The surface that this binder covered on bacterial acyl carrier protein was mostly helical: a strip of leucine, valine and alanine side chains, bordered by many aspartates, a glutamate and a few basic residues. The binder, a 65-residue minibinder, laid its second and third helices across it. All the structures here were computed, and every statement about binding is a prediction drawn from a modelled interface, with nothing measured.

The target sequence: MTKEEVLGKVVEILKKYSKADVAEDAIKMETTILDDLKVNSARLVDIVLDFEDTFDIEVEDDDADKVRTVGDGVELILAKI

The starting binder: SWAAFLALPLDEQVAVTVAVLWALSDMRAASTDGGRRAELERQYEAVQSVLRDLFEAKREQRRRQ

Computed backbone of the complex, before any changes:
Amino acid sequence: MTKEEVLGKVVEILKKYSKADVAEDAIKMETTILDDLKVNSARLVDIVLDFEDTFDIEVEDDDADKVRTVGDGVELILAKI
Amino acid sequence: SWAAFLALPLDEQVAVTVAVLWALSDMRAASTDGGRRAELERQYEAVQSVLRDLFEAKREQRRRQ
């Protein structure tokens, strides 16, 4: 999968949990999950589990808590696929 | 307290645990003292163990739904 393909799927997952009124094409690698996308931090485990299911990967617990931006999620996935 | 933490709904336990992990990570990144960095690392690892348990609890919850 390309970086762009991974980004598209990550954005789709994050939009399920985001309370922000942000167009998908305004979401960038540097976009923060909690602050910019207004995601409740309680959802972060759900998001990581959705990454695992969508990309058929296992995310280590010391990697999961380092995902703060959209780009952090994309790079984590690229390293595991 | 630990008892108060365990009484929280699972999602709130996740939120608190993530907040603590990120605070510890930020404090360690900002520290240049080796003793303080080592202590922050120990605390971080202890809280990561809590997050791992929450991942397992959440996976089990999702399997039942």
């Amino acid at each position: 999968m390309t970086k762009e393909e991974v980004l598209g799927k990550v954005v789709e997952i994050l939009k399920k949990y985001s309370k922000a009124d942000v167009a998908e094409d305004a979401i960038k690698m540097e976009t923060t999950i909690l602050d910019d996308l207004k995601v409740n931090s309680a959802r972060l485990v759900d998001i990581v589990l959705d990454f695992e299911d969508t990309f058929d990967i296992e995310v280590e617990d010391d990697d999961a808590d380092k995902v703060r931006t959209v780009g952090d999620g994309v790079e984590l996935i690229l390293a595991k696929i | 307290s630990w008892a108060a933490f365990l009484a929280l709904p699972l999602d709130e336990q996740v939120a608190v645990t993530v907040a603590v992990l990120w605070a510890l990570s930020d404090m360690r990144a900002a520290s240049t003292d080796g003793g303080r960095r080592a202590e922050l690392e120990r605390q971080y690892e202890a809280v990561q163990s809590v997050l791992r348990d929450l991942f397992e609890a959440k996976r089990e919850q999702r399997r039942r739904q």

Each mutant was built on the baseline, meaning the best design up to that point, and judged against it. The starting binder was the initial baseline.

The first mutant combined K58A and R62H on helix 3. The binder's Lys58 had paired with the target's Asp46, and its Arg62 with the target's Asp50 and Asp53. The sequence containing these swaps was predicted to bind far more loosely. Ala58 only grazed the target's Val45, and His62 hydrogen-bonded to Asp46 without replacing the salt bridges. The binder's Asp11 also lost its pairing with the target's Arg43. Lost charge complementarity was the likely cost, though I could not divide it between the swaps.

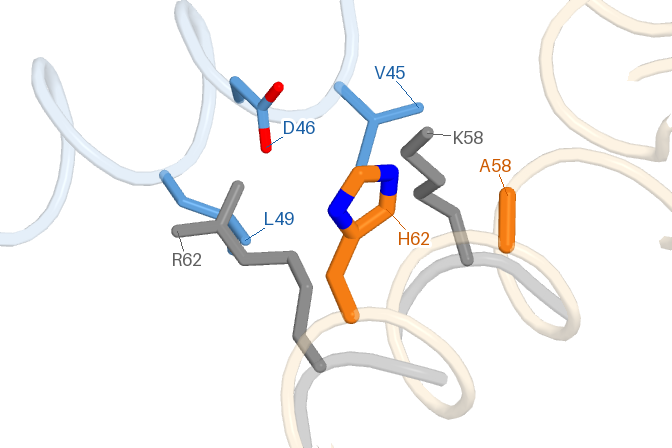
R62H and K58A, with the old binder laid onto the new pose, old side chains in gray, new ones in orange and the target's Val45, Asp46 and Leu49 in blue. Here and below, any dashes link polar atoms that lie close in one sampled model; only those that persist from model to model count as bonds in the text.

On helix 2, D11Y and A15Y replaced the aspartate that paired with the target's Arg43 and the alanine that sat against its Ala42. Basically, these swaps pushed predicted binding sharply downward. The complex could not be modelled with confidence, so there were no new contacts to read. I suspect a tyrosine was too much for the space a methyl group had filled, but removing the charge may also have mattered.

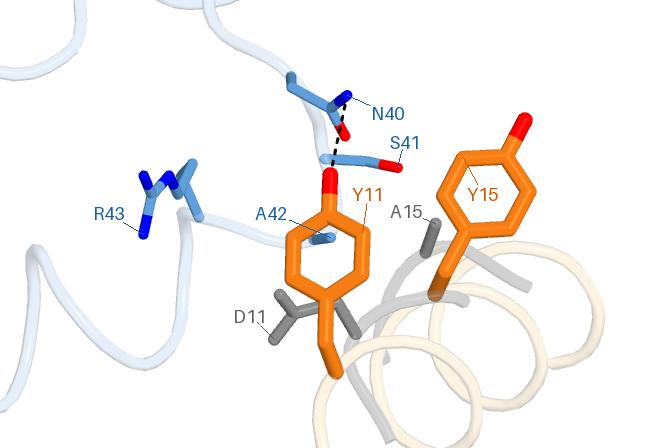
D11Y and A15Y beside the target's Asn40, Ser41, Ala42 and Arg43.

L51I came with R62P. The binder's Leu51 had rested on the target's Asp65, while Arg62, besides making its salt bridges, had lain over the target's Leu49 and hydrogen-bonded to the backbone of Asp46. Grafting the pair onto the baseline loosened its modelled grip. Ile51 touched the target's Asp61 instead, and Pro62 made no lasting contact. Proline cannot supply arginine's reach or charge, and it may also have frayed the end of the helix.

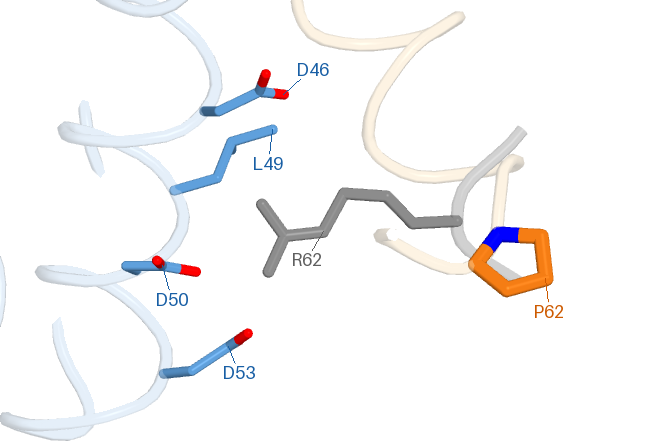
R62P with the target's Asp46, Leu49, Asp50 and Asp53.

F55R changed a helix 3 phenylalanine that had nestled among the target's Val45, Val48, Leu49 and Ala64. As a result of this swap, computed affinity roughly held, and the baseline stayed as it was. Arg55 kept only Val45 from that patch but formed a salt bridge with the target's Asp61, and a few contacts shifted elsewhere. The new charge pair plausibly made up for the lost packing.

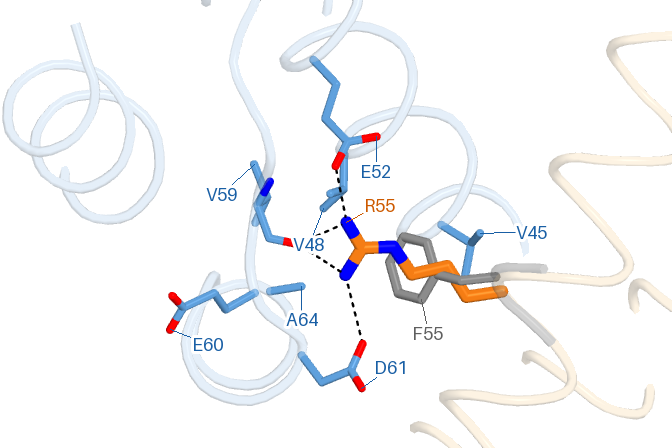
F55R among target residues including Val45, Val48, Asp61 and Ala64.

The next mutant carried L21K on helix 2 and K58E on helix 3. The binder's Leu21 had leaned on the target's Asp65, and Lys58 had stretched over the target's Val45 and Leu49 while pairing with Asp46. One would expect this mutant, compared with the baseline, to bind much more weakly. No reliable arrangement of the complex emerged. A glutamate facing Asp46 should be repelled, although the lysine at position 21 could have contributed too.

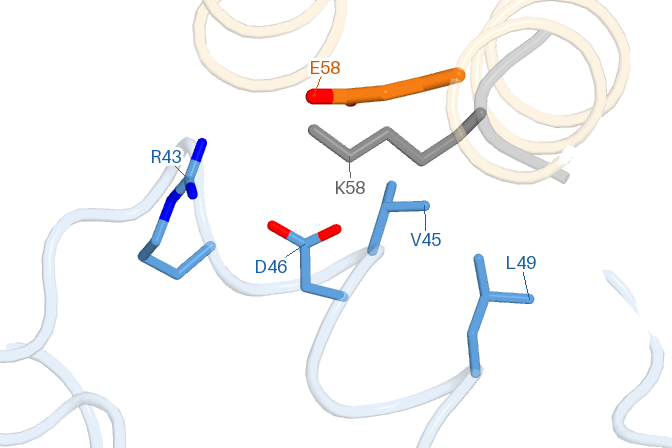
K58E, with the mutant laid onto the earlier design's pose, near the target's Arg43, Val45, Asp46 and Leu49.

W22Q was paired with K58F. The binder's Trp22, on helix 2, had lain against the target's Leu34 and Arg68 and hydrogen-bonded to the backbone of Asp65, while Lys58 had been the partner of the target's Asp46. The sequence containing both swaps bound far more loosely in the prediction, and its placement was uncertain. Giving up a broad ring on one helix and a positive charge on the other probably weakened separate parts of the interface at once.

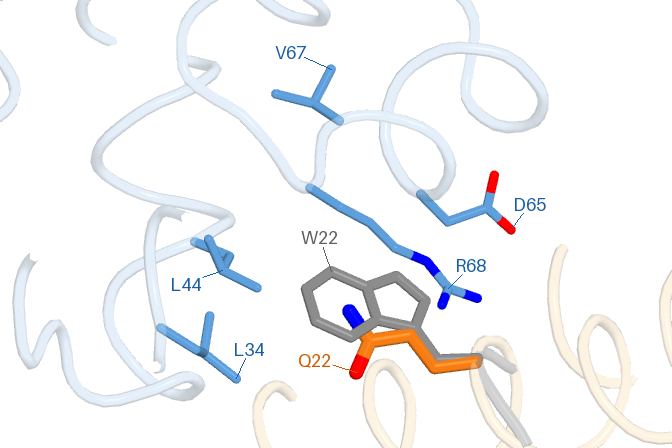
W22Q, with the mutant superposed on the earlier design's pose, near the target's Leu34, Leu44, Asp65 and Arg68.

F55Y added just a hydroxyl to the binder ring that sat on the target's Val45, Val48, Leu49 and Ala64. In essence, it pushed predicted binding downward. Tyr55 kept most of that packing, exchanged Ala64 for Asp61, and hydrogen-bonded to the target's Glu52 and the backbone of its Val59. Those contacts did not explain the decline. Perhaps stripping water from the hydroxyl and its partners cost more than the new bonds returned.

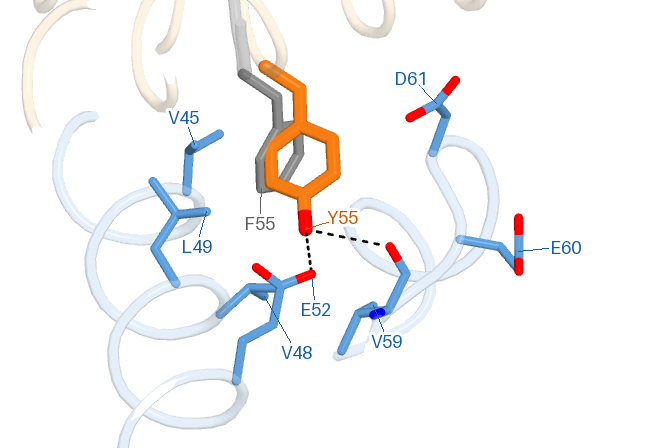
F55Y among target residues including Val48, Leu49, Glu52, Val59 and Asp61.

R62L, made alone, replaced the binder arginine that reached the target's Asp46, Leu49, Asp50 and Asp53. Putting it into the baseline greatly loosened the modelled grip. Leu62 retained the contact with Leu49 and none of the polar ones. Since leucine is comfortable in a helix, I inferred that the arginine's value lay mainly in its charged, hydrogen-bonding tip, which fitted the histidine and proline mutants as well.

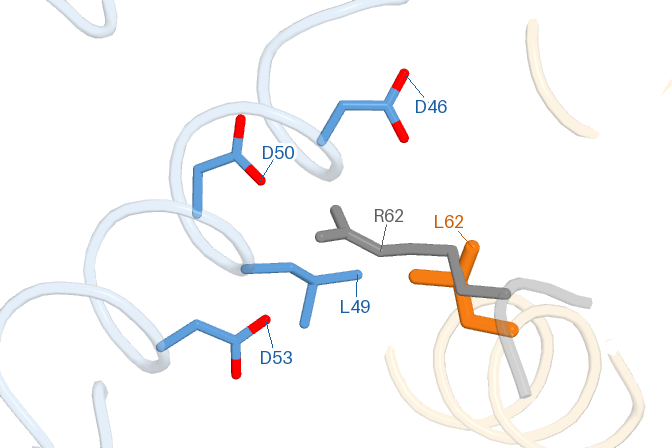
R62L beside the target's Asp46, Leu49, Asp50 and Asp53.

Q48N and R59K each shortened a helix 3 side chain while keeping its general character. The binder's Gln48 had touched the target's Asp62 and hydrogen-bonded to Asp65, and Arg59 had lain on the target's Leu49 and paired with Glu52. As a result of these swaps, predicted affinity decreased steeply. The model offered no trustworthy pose. Polar contacts depend on distance and angle, so one or both replacements may simply have fallen short of their partners.

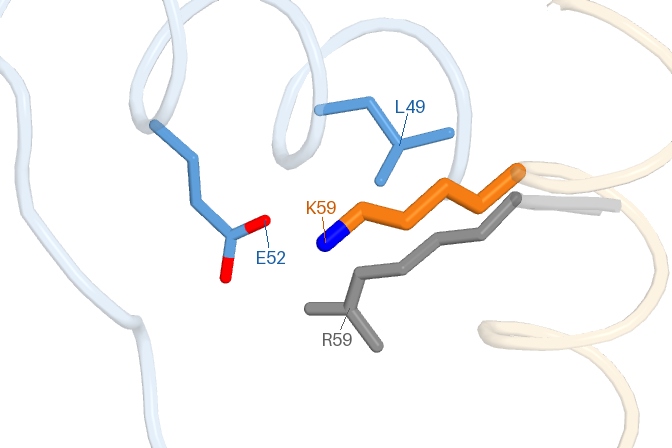
R59K with the target's Leu49 and Glu52.

Another mutant joined V14F on helix 2 to R52H on helix 3. The binder's Val14 had fitted against the target's Ala42 and Val45, and Arg52 had formed a salt bridge with the target's Asp61. One would expect this mutant to bind far more weakly than the baseline. Phe14 now met the target's Leu44 and Val45, while the binder's Val18 lost Leu44 and its Asp11 lost the target's Arg43. His52 still touched Asp61, with a hydrogen bond in place of the salt bridge. Crowding by the ring, the missing charge, or both could have been responsible.

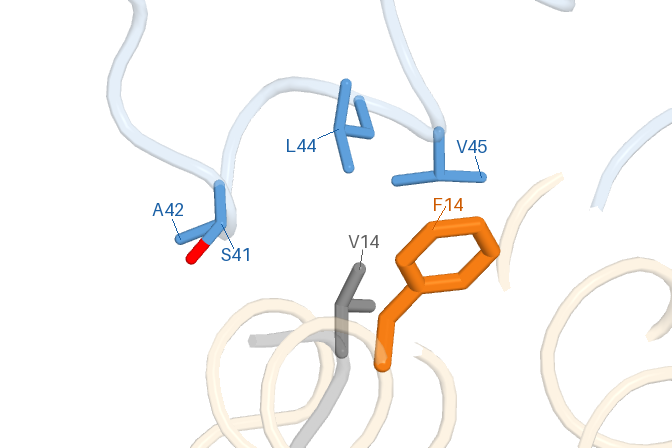
V14F beside the target's Ser41, Ala42, Leu44 and Val45.

A15S and R62I altered the binder's small contact with the target's Ala42 and its long reach to the target's Asp50 and Asp53. The sequence containing them was predicted to bind much more loosely. It could not be placed on the target with any certainty. After R62L, losing the arginine seemed explanation enough, so the mutant said little about serine at position 15.

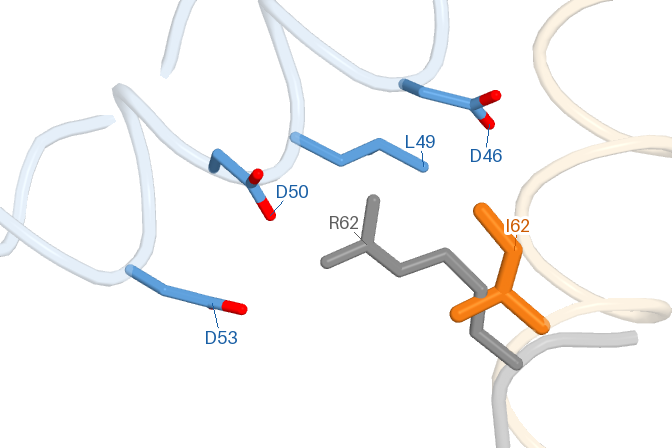
R62I with the target's Asp46, Leu49, Asp50 and Asp53.

F55I put a branched aliphatic side chain where the binder's ring had covered the target's Val45, Val48, Leu49 and Ala64. Basically, predicted binding went nowhere, and the swap was not carried forward. Ile55 touched the target's Val45 and Asp61. As with arginine, the position apparently managed without the full aromatic footprint, even though tyrosine had shown that not every replacement was tolerated.

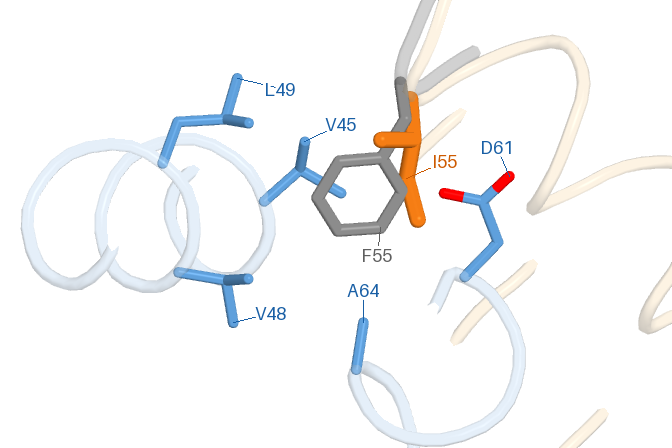
F55I among the target's Val45, Val48, Leu49, Asp61 and Ala64.

W22F was combined with Y44I. The binder's Trp22 had contacted the target's Leu34, Arg68 and the backbone of Asp65, and the binder's Tyr44, on helix 3, had hydrogen-bonded to Asp65. Grafting these swaps onto the baseline improved its predicted grip, and this mutant became the new baseline. Phe22 lost the backbone bond but settled against the target's Leu34, Leu44, Asp65 and Arg68, and the binder's Val18 picked up the target's Ser41. Ile44 had no persistent contact with the target. The smaller ring may have seated better, though neither swap was tried alone.

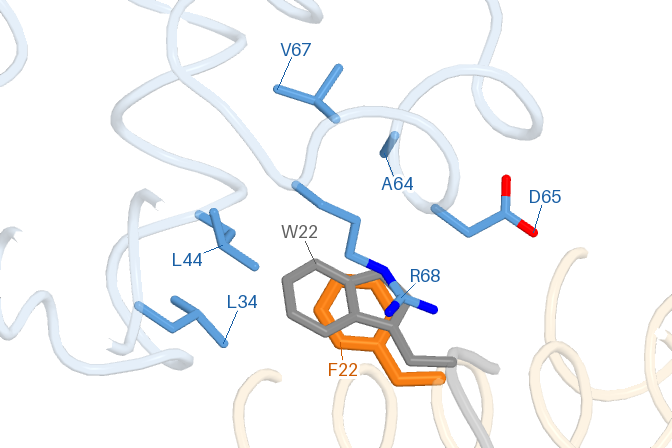
W22F among target residues including Leu34, Leu44, Asp65 and Arg68.

On that background, A19D replaced a helix 2 alanine that had made no consistent contact with the target. As a result of the swap, computed affinity increased, and Asp19 joined the baseline. Its side chain hydrogen-bonded to the target's Ser41, which was the likely source of the gain. Even against such an acidic target, a carboxylate could evidently help where its immediate partner was a hydrogen-bond donor.

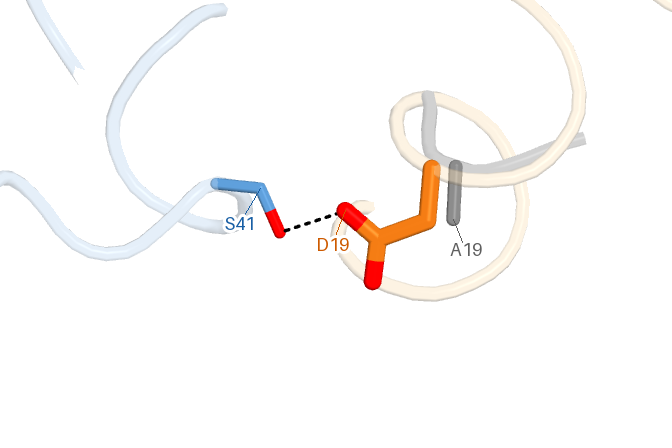
A19D beside the target's Ser41.

F22I and F55E replaced the binder ring lying on the target's Leu34 and Leu44 and the one lying on its Val45, Val48, Leu49, Asp61 and Ala64. One would expect this mutant, set against the baseline, to bind far more weakly. No dependable model of the complex resulted. Position 55 had accepted arginine and isoleucine, but glutamate would bring negative charge near the target's Glu52 and Asp61. Isoleucine at position 22 may also have filled its site poorly.

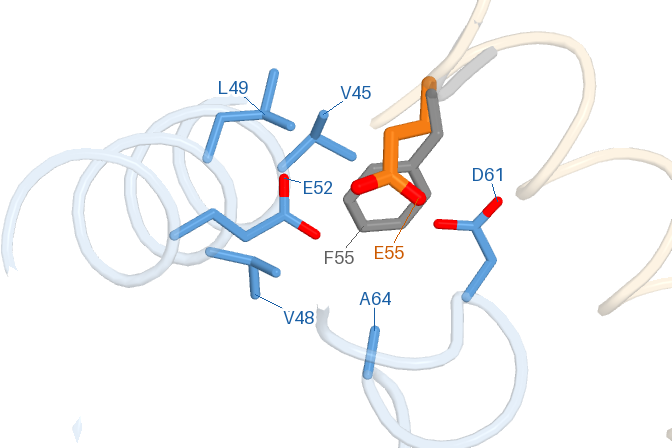
F55E, with the mutant laid onto the earlier design's pose, near target residues including Val45, Leu49, Glu52 and Asp61.

S25H came with V47G. The binder's Ser25, on helix 2, had only brushed the target's Arg68, and Val47, on the binder's helix 3, had no stable contact across the interface. The sequence containing these swaps was predicted to bind more tightly, and both entered the baseline. His25 lay against the target's Asp65 and hydrogen-bonded to it, and the binder's Gln48 gained packing on the same residue. The histidine's longer reach was the more visible explanation, but I could not exclude an indirect effect of the glycine.

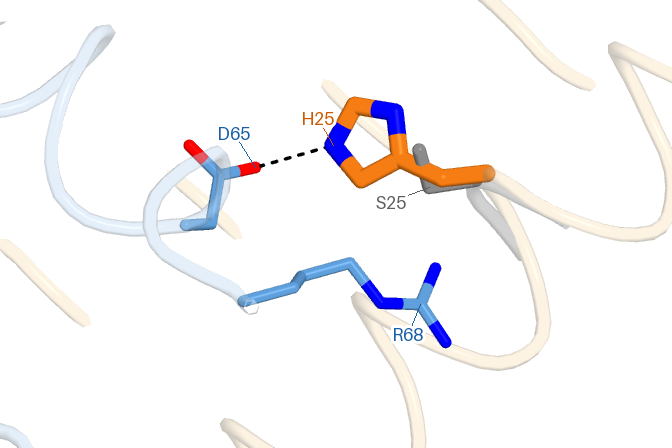
S25H with the target's Asp65 and Arg68.

A15N and F22Q put amides on helix 2. The binder's Ala15 had sat against the target's Ala42, with a backbone hydrogen bond to Ser41, and Phe22 had covered the target's Leu34, Leu44, Asp65 and Arg68. In short, the pair pushed predicted binding far downward, leaving no convincing pose. Glutamine at position 22 had again appeared in a poorly ranked mutant, consistent with a need for a nonpolar ring, though asparagine could also have crowded position 15.

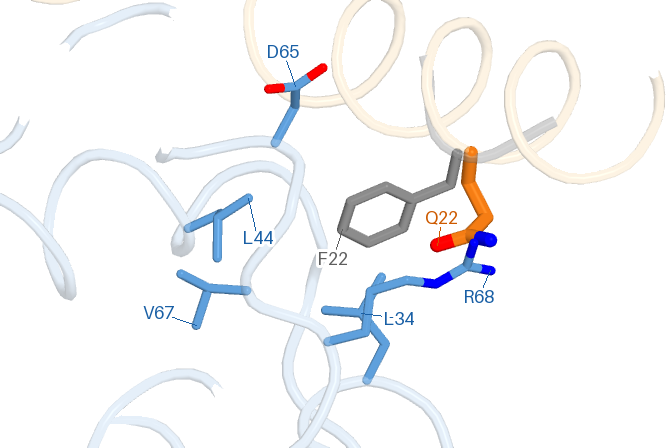
F22Q, with the mutant superposed on the earlier design's pose, near the target's Leu34, Leu44, Asp65 and Arg68.

R59N shortened and neutralized the binder arginine that had rested on the target's Leu49 and paired with its Glu52. Grafting it onto the baseline loosened the predicted grip severely. The binder adopted a different pose, in which Asn59 touched the target's Lys66. That suggested Arg59 had helped hold helix 3 in register, and it fitted the earlier mutant containing R59K.

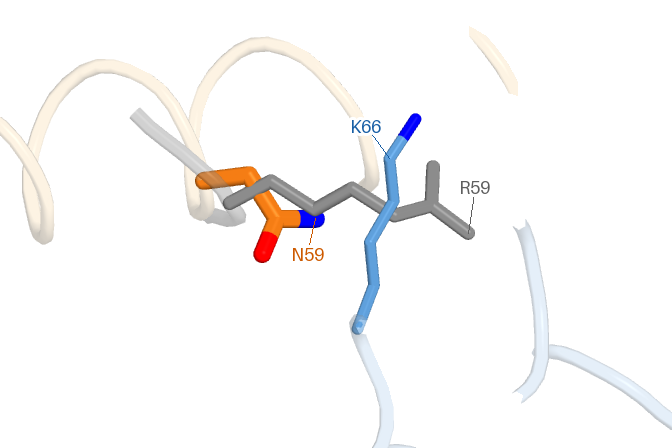
R59N, with the old binder laid onto the new pose, beside the target's Lys66.

The best design overall carried A19D, W22F, S25H, Y44I and V47G. It was predicted to bind far better than the start, and its interface was modelled with confidence.

Its sequence: SWAAFLALPLDEQVAVTVDVLFALHDMRAASTDGGRRAELERQIEAGQSVLRDLFEAKREQRRRQ

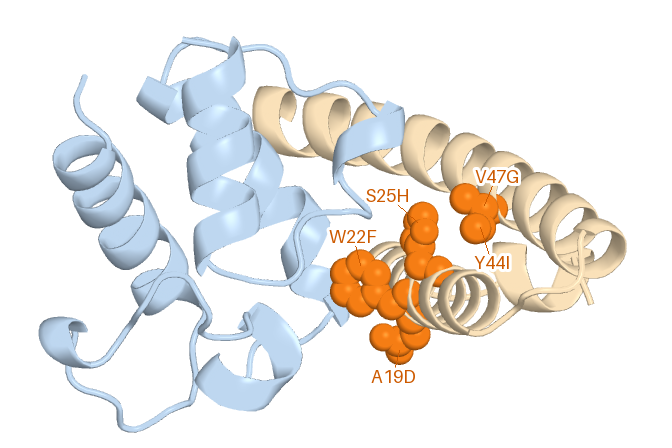
The whole final complex, with the target in pale blue, the binder in pale orange and the side chains that differ from the start as orange spheres.

Taken together, the predictions favored a binder that covered the target's nonpolar strip and met the surrounding acids with long basic side chains. On helix 3, the clearest cases were Arg59, facing the target's Glu52, and Arg62, facing its Asp50 and Asp53, since a lone swap at either was very costly. Paired swaps gave less direct support to keeping the binder's Lys58, Arg52 and Gln48 opposite the target's Asp46, Asp61 and Asp65, respectively. Binder position 55 was more permissive, with phenylalanine, isoleucine and arginine about equal.

On helix 2, the predictions favored the binder's compact Val14 and Ala15 against the target's Ala42, Phe22 against the target's Leu34 and Leu44, and polar side chains able to reach a partner: Asp19 for the target's Ser41 and His25 for its Asp65. Of these, only Asp19 was tested alone. They argued against shortening or neutralizing the helix 3 arginines and against tyrosine at position 55. More tentatively, they also disfavored bulk at binder positions 14 and 15, a nonaromatic residue at 22, and glutamate at 55 or 58, where it would face the target's own carboxylates.